# Shaping a minibinder against the glycerol-3-phosphate regulon repressor

How does a helix hold on to a surface that is part oil and part salt? This site on the glycerol-3-phosphate regulon repressor of Pseudomonadota sets nonpolar strand side chains beside charged loops. A binder must cover the former without stranding the latter away from water or a polar partner.

Target sequence: MKAGDAIVLDAGTTMIELARQITHLPLRVITSDLHIALFLSEFKQIEVTIIGGRIDDSSQSCIGDHGRRLLQTIWPDLAFVSCNGWDLEKGITAPTEEKAALKRDLMANARRRILLADSSKYGAWSLFNIAPLASLTDIVTDAHLPDKTREALETLSPQLIIAD

Starting minibinder, 91 residues: SAREKRLFLELLASIITDIVLREIEDEGEGDREAARKAIERIREREREVREELREIEESGEGDDEEAREEMESEFDEFSEDAGEILEEFRQ

Here is the predicted structure of the unmutated complex.
Amino acid sequence: MKAGDAIVLDAGTTMIELARQITHLPLRVITSDLHIALFLSEFKQIEVTIIGGRIDDSSQSCIGDHGRRLLQTIWPDLAFVSCNGWDLEKGITAPTEEKAALKRDLMANARRRILLADSSKYGAWSLFNIAPLASLTDIVTDAHLPDKTREALETLSPQLIIAD
Amino acid sequence: SAREKRLFLELLASIITDIVLREIEDEGEGDREAARKAIERIREREREVREELREIEESGEGDDEEAREEMESEFDEFSEDAGEILEEFRQ
Repeated sequence: MKAGDAIVLDAGTTMIELARQITHLPLRVITSDLHIALFLSEFKQIEVTIIGGRIDDSSQSCIGDHGRRLLQTIWPDLAFVSCNGWDLEKGITAPTEEKAALKRDLMANARRRILLADSSKYGAWSLFNIAPLASLTDIVTDAHLPDKTREALETLSPQLIIAD
Repeated sequence: SAREKRLFLELLASIITDIVLREIEDEGEGDREAARKAIERIREREREVREELREIEESGEGDDEEAREEMESEFDEFSEDAGEILEEFRQ
């Protein structure tokens, strides 16, 4: 039996880096990324659930309706997501409908919904909306944002976390 | 970059600290002294690792890979300490 927070991890290299940093904690990790799931399965204190479904070859992560149904039945403490672009007006976006839908569901029931995005991707967008920025609880970025953009983001409900 | 790594690890430190604090609250109802000590320890360790990460970034001007490796080493020590604090508290 294992006590600990339930964390949803999005796919991608940033999320793999996050996974390497949390291996000492008693956690339940839910992820669609095959590399993250395999890596974390080696650690006794971490209970891993893979969001199954059809494997997207380009990302080596599971996509599709089967995984989304699992996500709809759980209530994670934290969800970490990344994006291809983020923007005040257009929100966070992804290049395919299936990726956008999965990322939306990764966050939907989580108590904290944390975007990890660098400032170089601010102002960019892809075709499919994942969520408006206001629906996030936290946005983590870096200090290269223009002052006007930072001020606008600080008026939104998410906590803005900036280095420096 | 080293700045991006520091940001990421500071976020993780905050999250790990919150996880530890919640676990202590859930299990420490009857032992206030042990809970207080564990809370003080994890908060102190969080402050220390944040300071160490910032110092590494400042001292490592221009050599991002070496700075990132040092940051990961310091963060790994924090993560181990957080797990140890919980383990000792649960005894």

Every structure and outcome here comes from computation, with nothing measured. Each mutant is made from the best design so far and compared with it, and all edits are to the binder.

## The binder's first and third helices

The starting design has no reliable pose, so its residues have no contacts to describe. What follows from changing isoleucine 19 to threonine, aspartate 76 to asparagine and leucine 86 to phenylalanine?

Prediction: The mutant is inferior by the score. It also lacks a dependable pose, leaving no structural explanation.

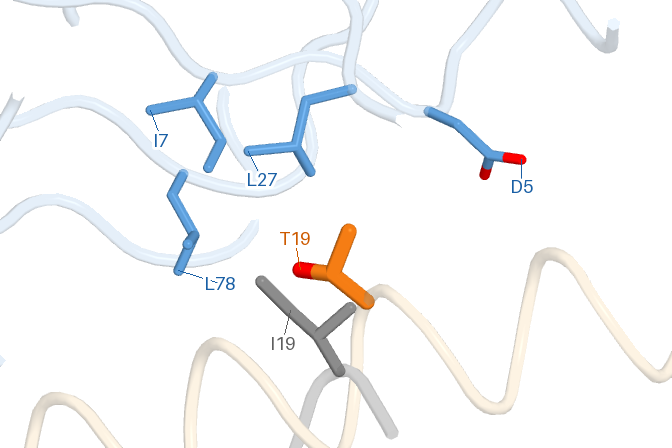
Isoleucine 19 to threonine near target Ile7, Leu27 and Leu78, with the old side chain gray, the new one orange and target residues blue. In every panel, a dashed line is a polar contact in that particular model; the text counts only contacts that most of the models share.

What about leucine 7 to arginine, glutamate 72 to serine and serine 79 to valine?

Prediction: These edits come out behind, with the binder's placement still uncertain.

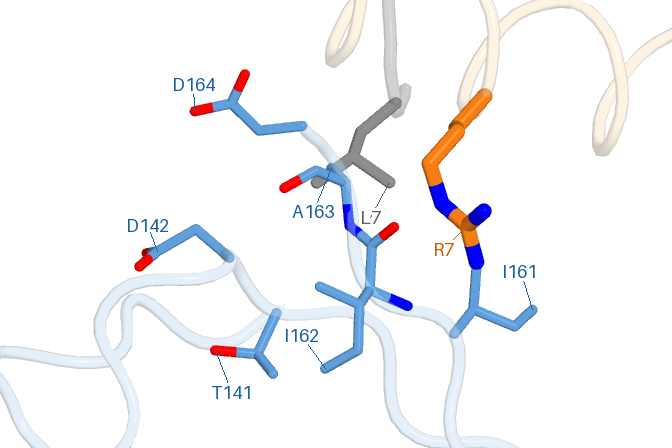
Leucine 7 to arginine, with target Ile161, Ala163 and Asp164.

How does the first helix take leucine 9 to arginine, arginine 22 to tryptophan and glutamate 27 to methionine?

Prediction: The combination is predicted to be harmful, and again no trustworthy interface emerges.

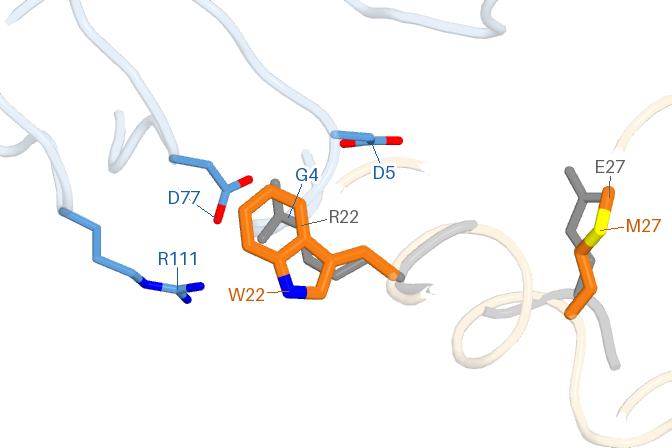
Arginine 22 to tryptophan and glutamate 27 to methionine, with the old binder laid onto the new pose by target Gly4, Asp77 and Arg111.

Suppose we change leucine 12 to asparagine, isoleucine 16 to leucine and glutamate 80 to threonine?

Prediction: This mutant is predicted to bind worse. Without a settled pose, contacts cannot say why.

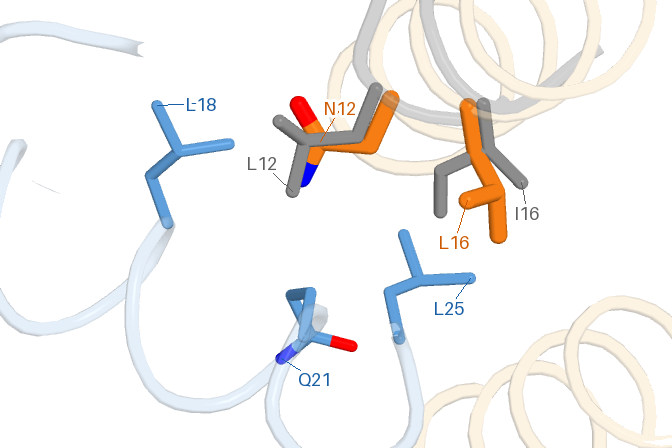
Leucine 12 to asparagine and isoleucine 16 to leucine, with target Leu18, Gln21 and Leu25.

And lysine 5 to tyrosine, alone?

Prediction: The edit is predicted to be harmless but no real help. The pose stays unresolved, and we keep the starting design.

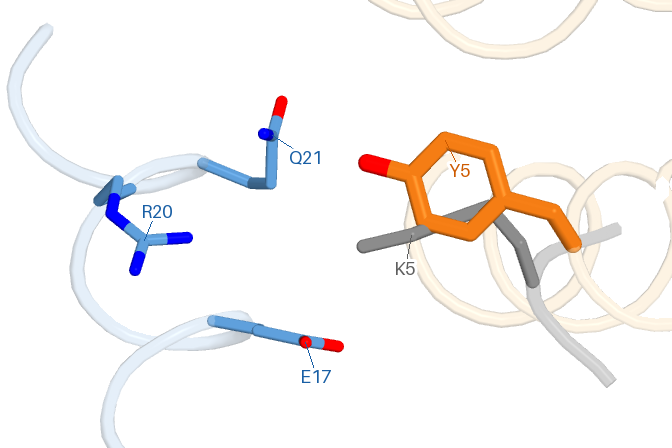
Lysine 5 to tyrosine, with target Glu17, Arg20 and Gln21.

## The target's N-terminal region

What happens when we replace acidic side chains, taking glutamate 23 to glutamine, aspartate 26 to alanine and glutamate 65 to alanine?

Prediction: The mutant is superior by the score, and all three edits carry forward. A credible pose appears, with binder Gln23 grazing target Ala3, Gly4 and Asp5, while neither new alanine makes lasting contact. Removing negative charge near target Asp5 may ease the approach, though no edit is tested alone.

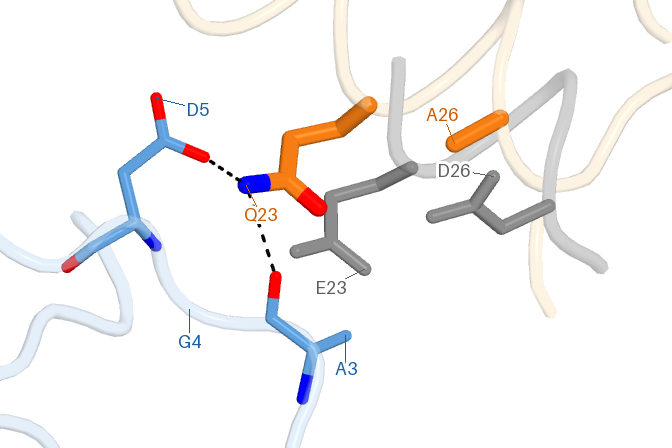
Glutamate 23 to glutamine and aspartate 26 to alanine, with target Ala3, Gly4 and Asp5.

Binder Leu7 now rests against target Ala163 and Asp164, binder Phe75 meets target Gln21, and binder Glu10 has no regular partner. What comes of leucine 7 to tyrosine, glutamate 10 to aspartate and phenylalanine 75 to arginine?

Prediction: The set is expected to reduce affinity, and the pose becomes uncertain again. Disturbing two packing residues at once may be too much for this interface.

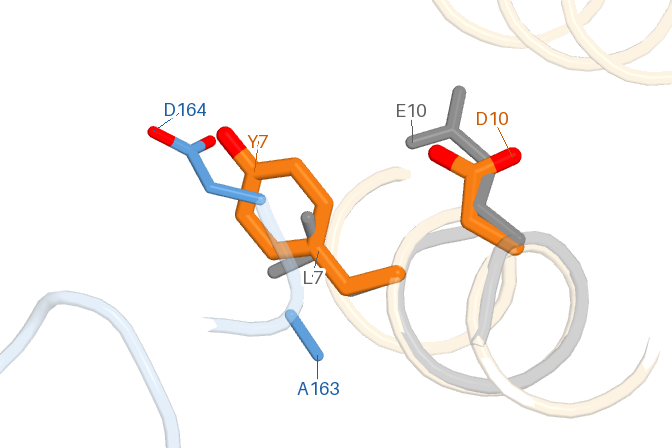
Leucine 7 to tyrosine and glutamate 10 to aspartate, laid onto the earlier design's pose by target Ala163 and Asp164.

Binder Phe8 lies against target Glu17 and Leu18, binder Asp76 hydrogen-bonds to target His24, and binder Leu86 covers target Pro26. How do phenylalanine 8 to histidine, aspartate 76 to glutamate and leucine 86 to methionine fare?

Prediction: They come out behind, with no reliable pose. Histidine is smaller and more polar than phenylalanine and may cover a leucine poorly, but the other edits could also be responsible.

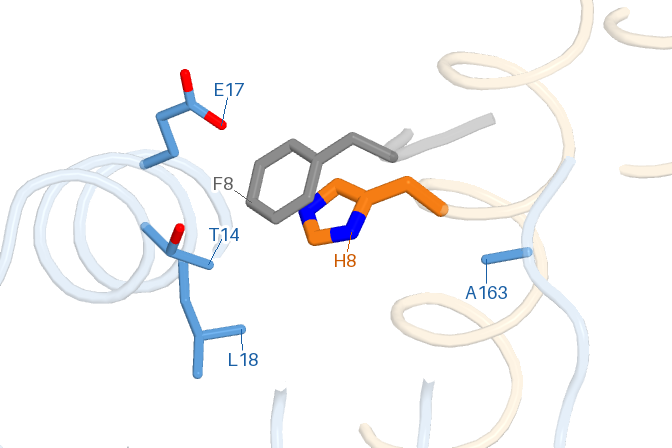
Phenylalanine 8 to histidine, with target Glu17, Leu18 and Ala163.

Binder Ile19 touches target Leu25 and Leu78. Does it matter if we move only its branch point, changing isoleucine 19 to leucine?

Prediction: Leucine is expected to enhance affinity, and we keep it. It reaches target Gly4, Ile7 and Asp77. Binder Arg22 gains packing on target Gly4 and a salt bridge to target Asp77, and binder Gln23 hydrogen-bonds to the Gly4 backbone, although binder Asp18 loses its salt bridge to target Arg112. Branching farther from the backbone probably lets this stretch of helix seat better.

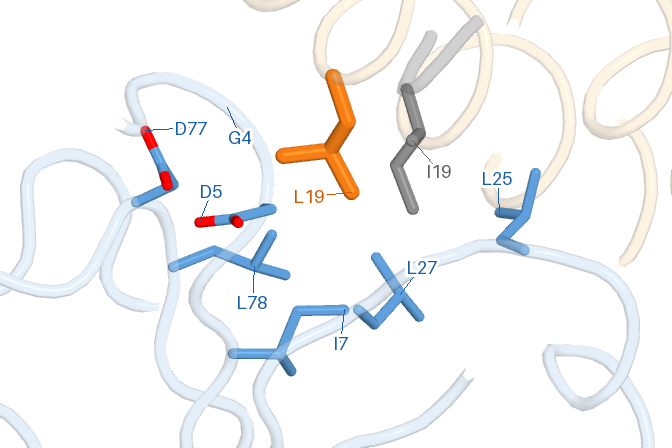
Isoleucine 19 to leucine, with target Gly4, Ile7, Leu25, Asp77 and Leu78.

## The strand surface and its charged rim

Binder Leu11 contacts target Ile161. What does leucine 11 to tryptophan do?

Prediction: This mutant is predicted to bind far better and becomes the best design so far. The indole spreads across target Phe80, Ile114, Val140 and Ile161, probably burying nonpolar surface that leucine leaves uncovered. Nearby, binder Phe8 gains target Val140 and Ala163 and binder Glu4 gains target Ala143, while binder Arg3 and Leu7 give up contacts at the target's C-terminus.

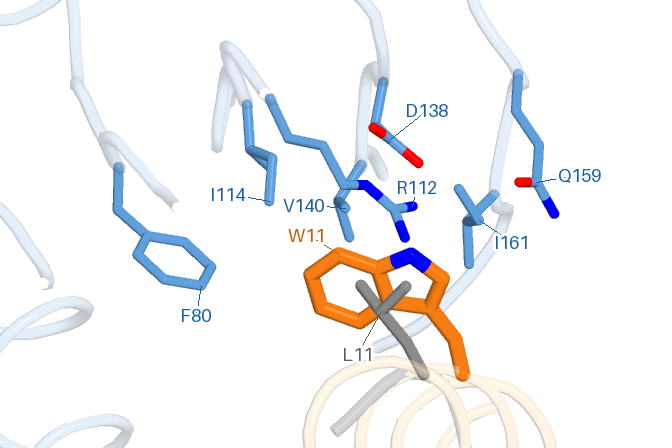
Leucine 11 to tryptophan, with target Phe80, Ile114, Val140 and Ile161.

Binder Arg90 sits near target Lys2, positive beside positive. What is the effect of arginine 90 to tyrosine?

Prediction: The edit is predicted to be harmful. Tyrosine only brushes the lysine, while binder Leu19 loses target Gly4 and Ile7 and binder Arg22 loses target Ala3. The cause of those distant losses is unclear, but removing a like-charge pair evidently guarantees no gain.

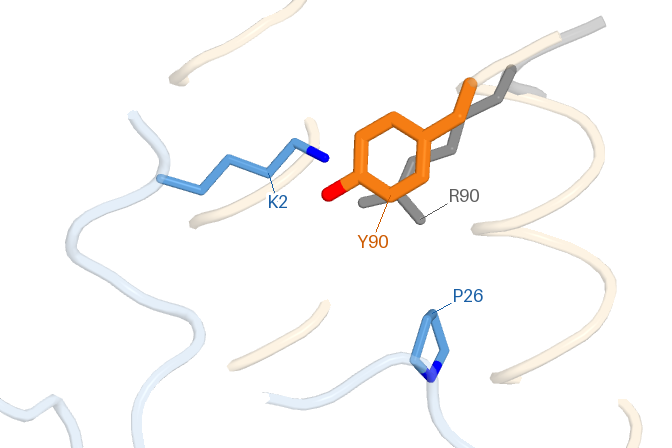
Arginine 90 to tyrosine, with target Lys2 and Pro26.

Binder Glu4 hydrogen-bonds to the backbone of target Ala143 but lies near acidic Asp164. Binder Arg22 pairs with target Asp77 beside positive Arg111, and binder Phe75 still meets target Gln21. What if we change glutamate 4 to arginine, arginine 22 to tyrosine and phenylalanine 75 to leucine?

Prediction: The mutant is about level by the score and is set aside. Binder Arg4 packs against target Ala143 and Ile162, and Tyr22 against target Gly4, Asp77 and Arg111, while Leu75 scarcely reaches target Gln21. The Asp77 salt bridge goes, but binder Asp18 regains one to target Arg112. Gains and losses may simply cancel.

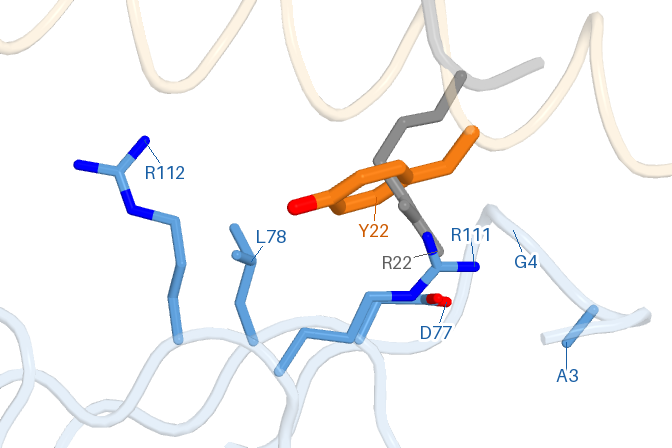
Arginine 22 to tyrosine, with target Gly4, Asp77 and Arg111.

With binder Glu4 and Arg22 as before, Leu19 among target Gly4, Ile7, Asp77 and Leu78, and Asp76 bonded to target His24, we try glutamate 4 to valine, leucine 19 to isoleucine, arginine 22 to phenylalanine and aspartate 76 to glutamate. Where does that lead?

Prediction: The mutant comes out far behind. Binder Val4 and Glu76 make only glancing contacts, Phe22 cannot form a salt bridge, and binder Ile19, Phe22 and Gln23 all miss target Gly4. Losing polar bonds in several places probably compounds the return to isoleucine, already the poorer choice when compared alone.

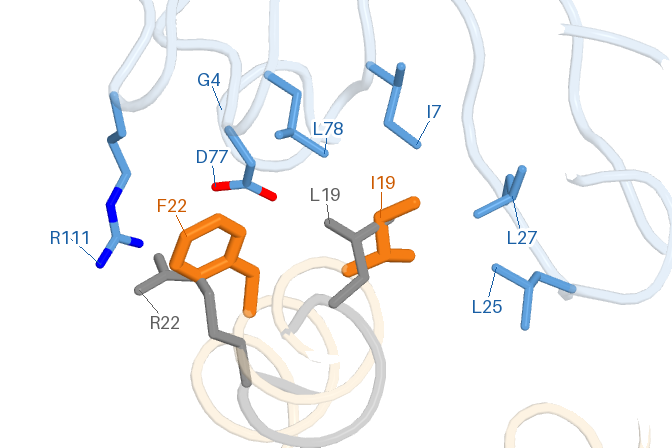
Leucine 19 to isoleucine and arginine 22 to phenylalanine, with target Gly4, Ile7, Asp77 and Arg111.

## The target's C-terminus and the Gln21 region

Binder Glu4 remains beside target Asp164, and binder Asp18 pairs with target Arg111. Binder Gly83 skims target His24 and Leu25, while binder Lys37 has no stable contact. What about glutamate 4 to asparagine, aspartate 18 to glutamate, lysine 37 to arginine and glycine 83 to alanine?

Prediction: The group is predicted to be helpful, and all four stay. Binder Asn4 hydrogen-bonds to target Asp164, Glu18 pairs with target Arg112, and Ala83 packs against target His24 and Leu25. Binder Arg37 has no steady partner. Trading repulsion for a hydrogen bond and filling a small gap are plausible contributions that we cannot separate.

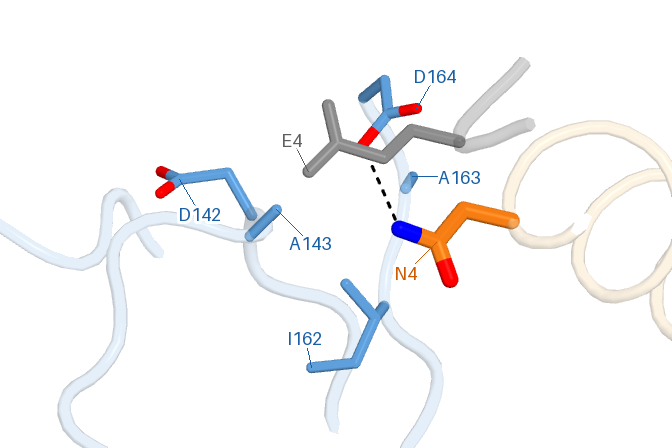
Glutamate 4 to asparagine, with target Ala143, Ile162 and Asp164.

Binder Phe8 covers target Val140, Ile161 and Ala163, binder Leu12 meets target Gln21, and binder Val20 lightly touches target Leu25. How do phenylalanine 8 to methionine, leucine 12 to methionine and valine 20 to asparagine compare?

Prediction: They are far inferior by the score, and the pose is no longer reliable. Flexible methionines may fit less well than the ring and branched chain they replace, though the new asparagine could share the blame.

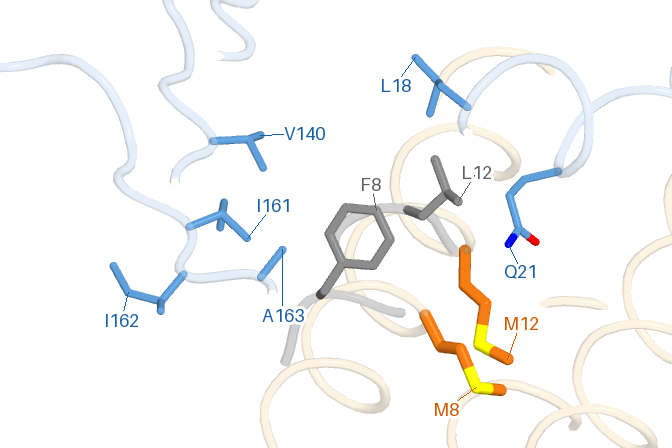
Phenylalanine 8 to methionine and leucine 12 to methionine, laid onto the earlier design's pose by target Gln21, Val140 and Ile161.

Binder Asn4 bonds to target Asp164, binder Gln23 to the backbones of target Gly4 and Pro26, and binder Glu80 leans on target His24. What follows from asparagine 4 to glutamine, glutamine 23 to methionine and glutamate 80 to lysine?

Prediction: This set is expected to reduce affinity sharply. Binder Gln4 hardly reaches target Asp164, and Met23 keeps its packing but loses the backbone hydrogen bonds. Binder Lys80 still meets target His24. The missing bonds likely outweigh a new salt bridge between binder Glu27 and target Lys2.

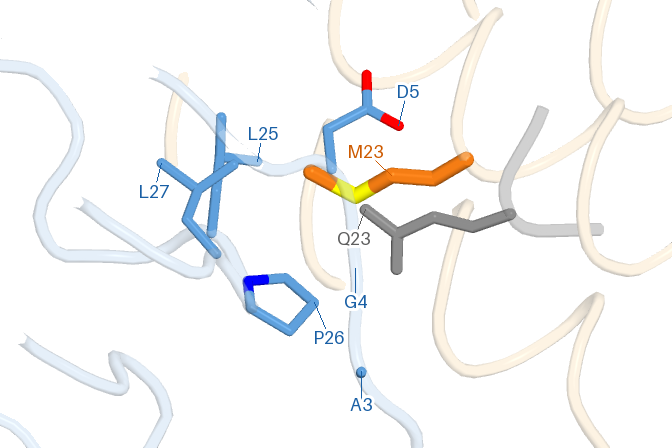
Glutamine 23 to methionine, with target Gly4, Asp5 and Pro26.

Binder Phe8 sits on target Val140, Ile161 and Ala163, binder Ile15 on target Leu78 and Arg112, and binder Ile16 on target Leu25. What do phenylalanine 8 to tyrosine, isoleucine 15 to leucine and isoleucine 16 to valine bring?

Prediction: The mutant comes out ahead, and we keep all three. Binder Tyr8 retains the ring's packing and adds a hydrogen bond to target Gln21. Binder Leu15 contacts target Leu78 and Phe80, and Val16 still meets target Leu25. The added bond and the reach toward Phe80 may both help.

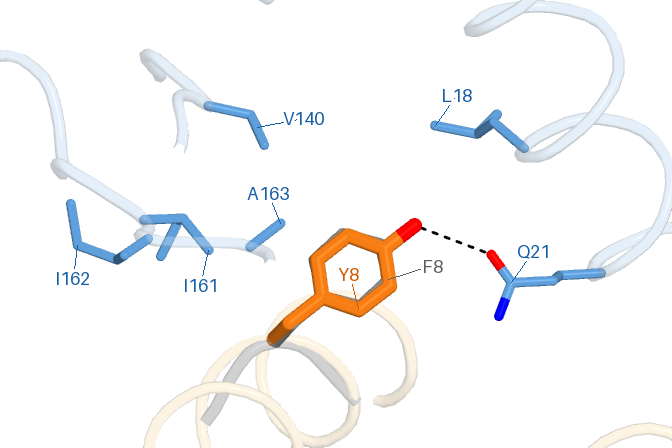
Phenylalanine 8 to tyrosine, with target Gln21, Val140, Ile161 and Ala163.

## The whole interface

That mutant is the best design overall, with a confidently modelled interface, and it is predicted to bind far better than the start.

Final sequence: SARNKRLYLEWLASLVTELVLRQIEAEGEGDREAARRAIERIREREREVREELREIEESGEGDDAEAREEMESEFDEFSEDAAEILEEFRQ

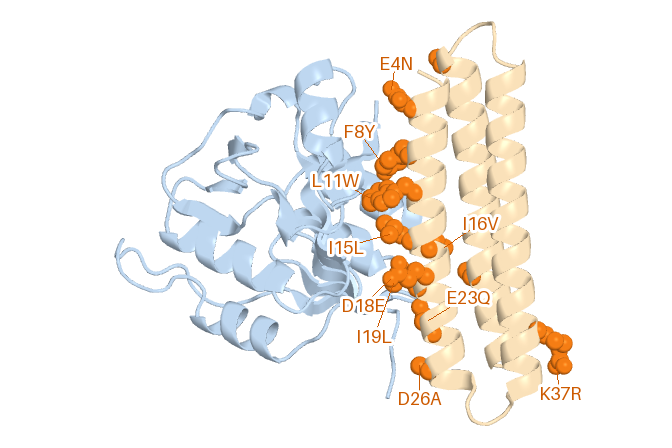
The final complex, with the target pale blue, the binder pale orange and side chains that differ from the start as orange spheres.

What does this target want? The predictions favor a first helix that lays large nonpolar side chains over the target's strands. The clearest evidence is for binder Trp11, which in the final model also hydrogen-bonds to target Asp138, and for leucine over isoleucine at binder position 19. Tyr8 and Leu15 extend that surface, though their support comes from grouped edits.

Around the rim, the predictions favor polar groups of suitable reach: binder Asn4 for target Asp164, Glu18 for target Arg112, Arg22 for target Asp77, and Gln23 for the backbone of target Gly4 and Pro26. On the third helix, binder Asp76, a small Ala83 and Leu86 cover target His24 through Pro26.

The predictions argue against tyrosine at binder position 90. Less certainly, because other edits accompany them, they also disfavor histidine or methionine at 8, valine or glutamine at 4, glutamate at 76, and a side chain at 23 that is acidic or cannot supply the backbone hydrogen bonds.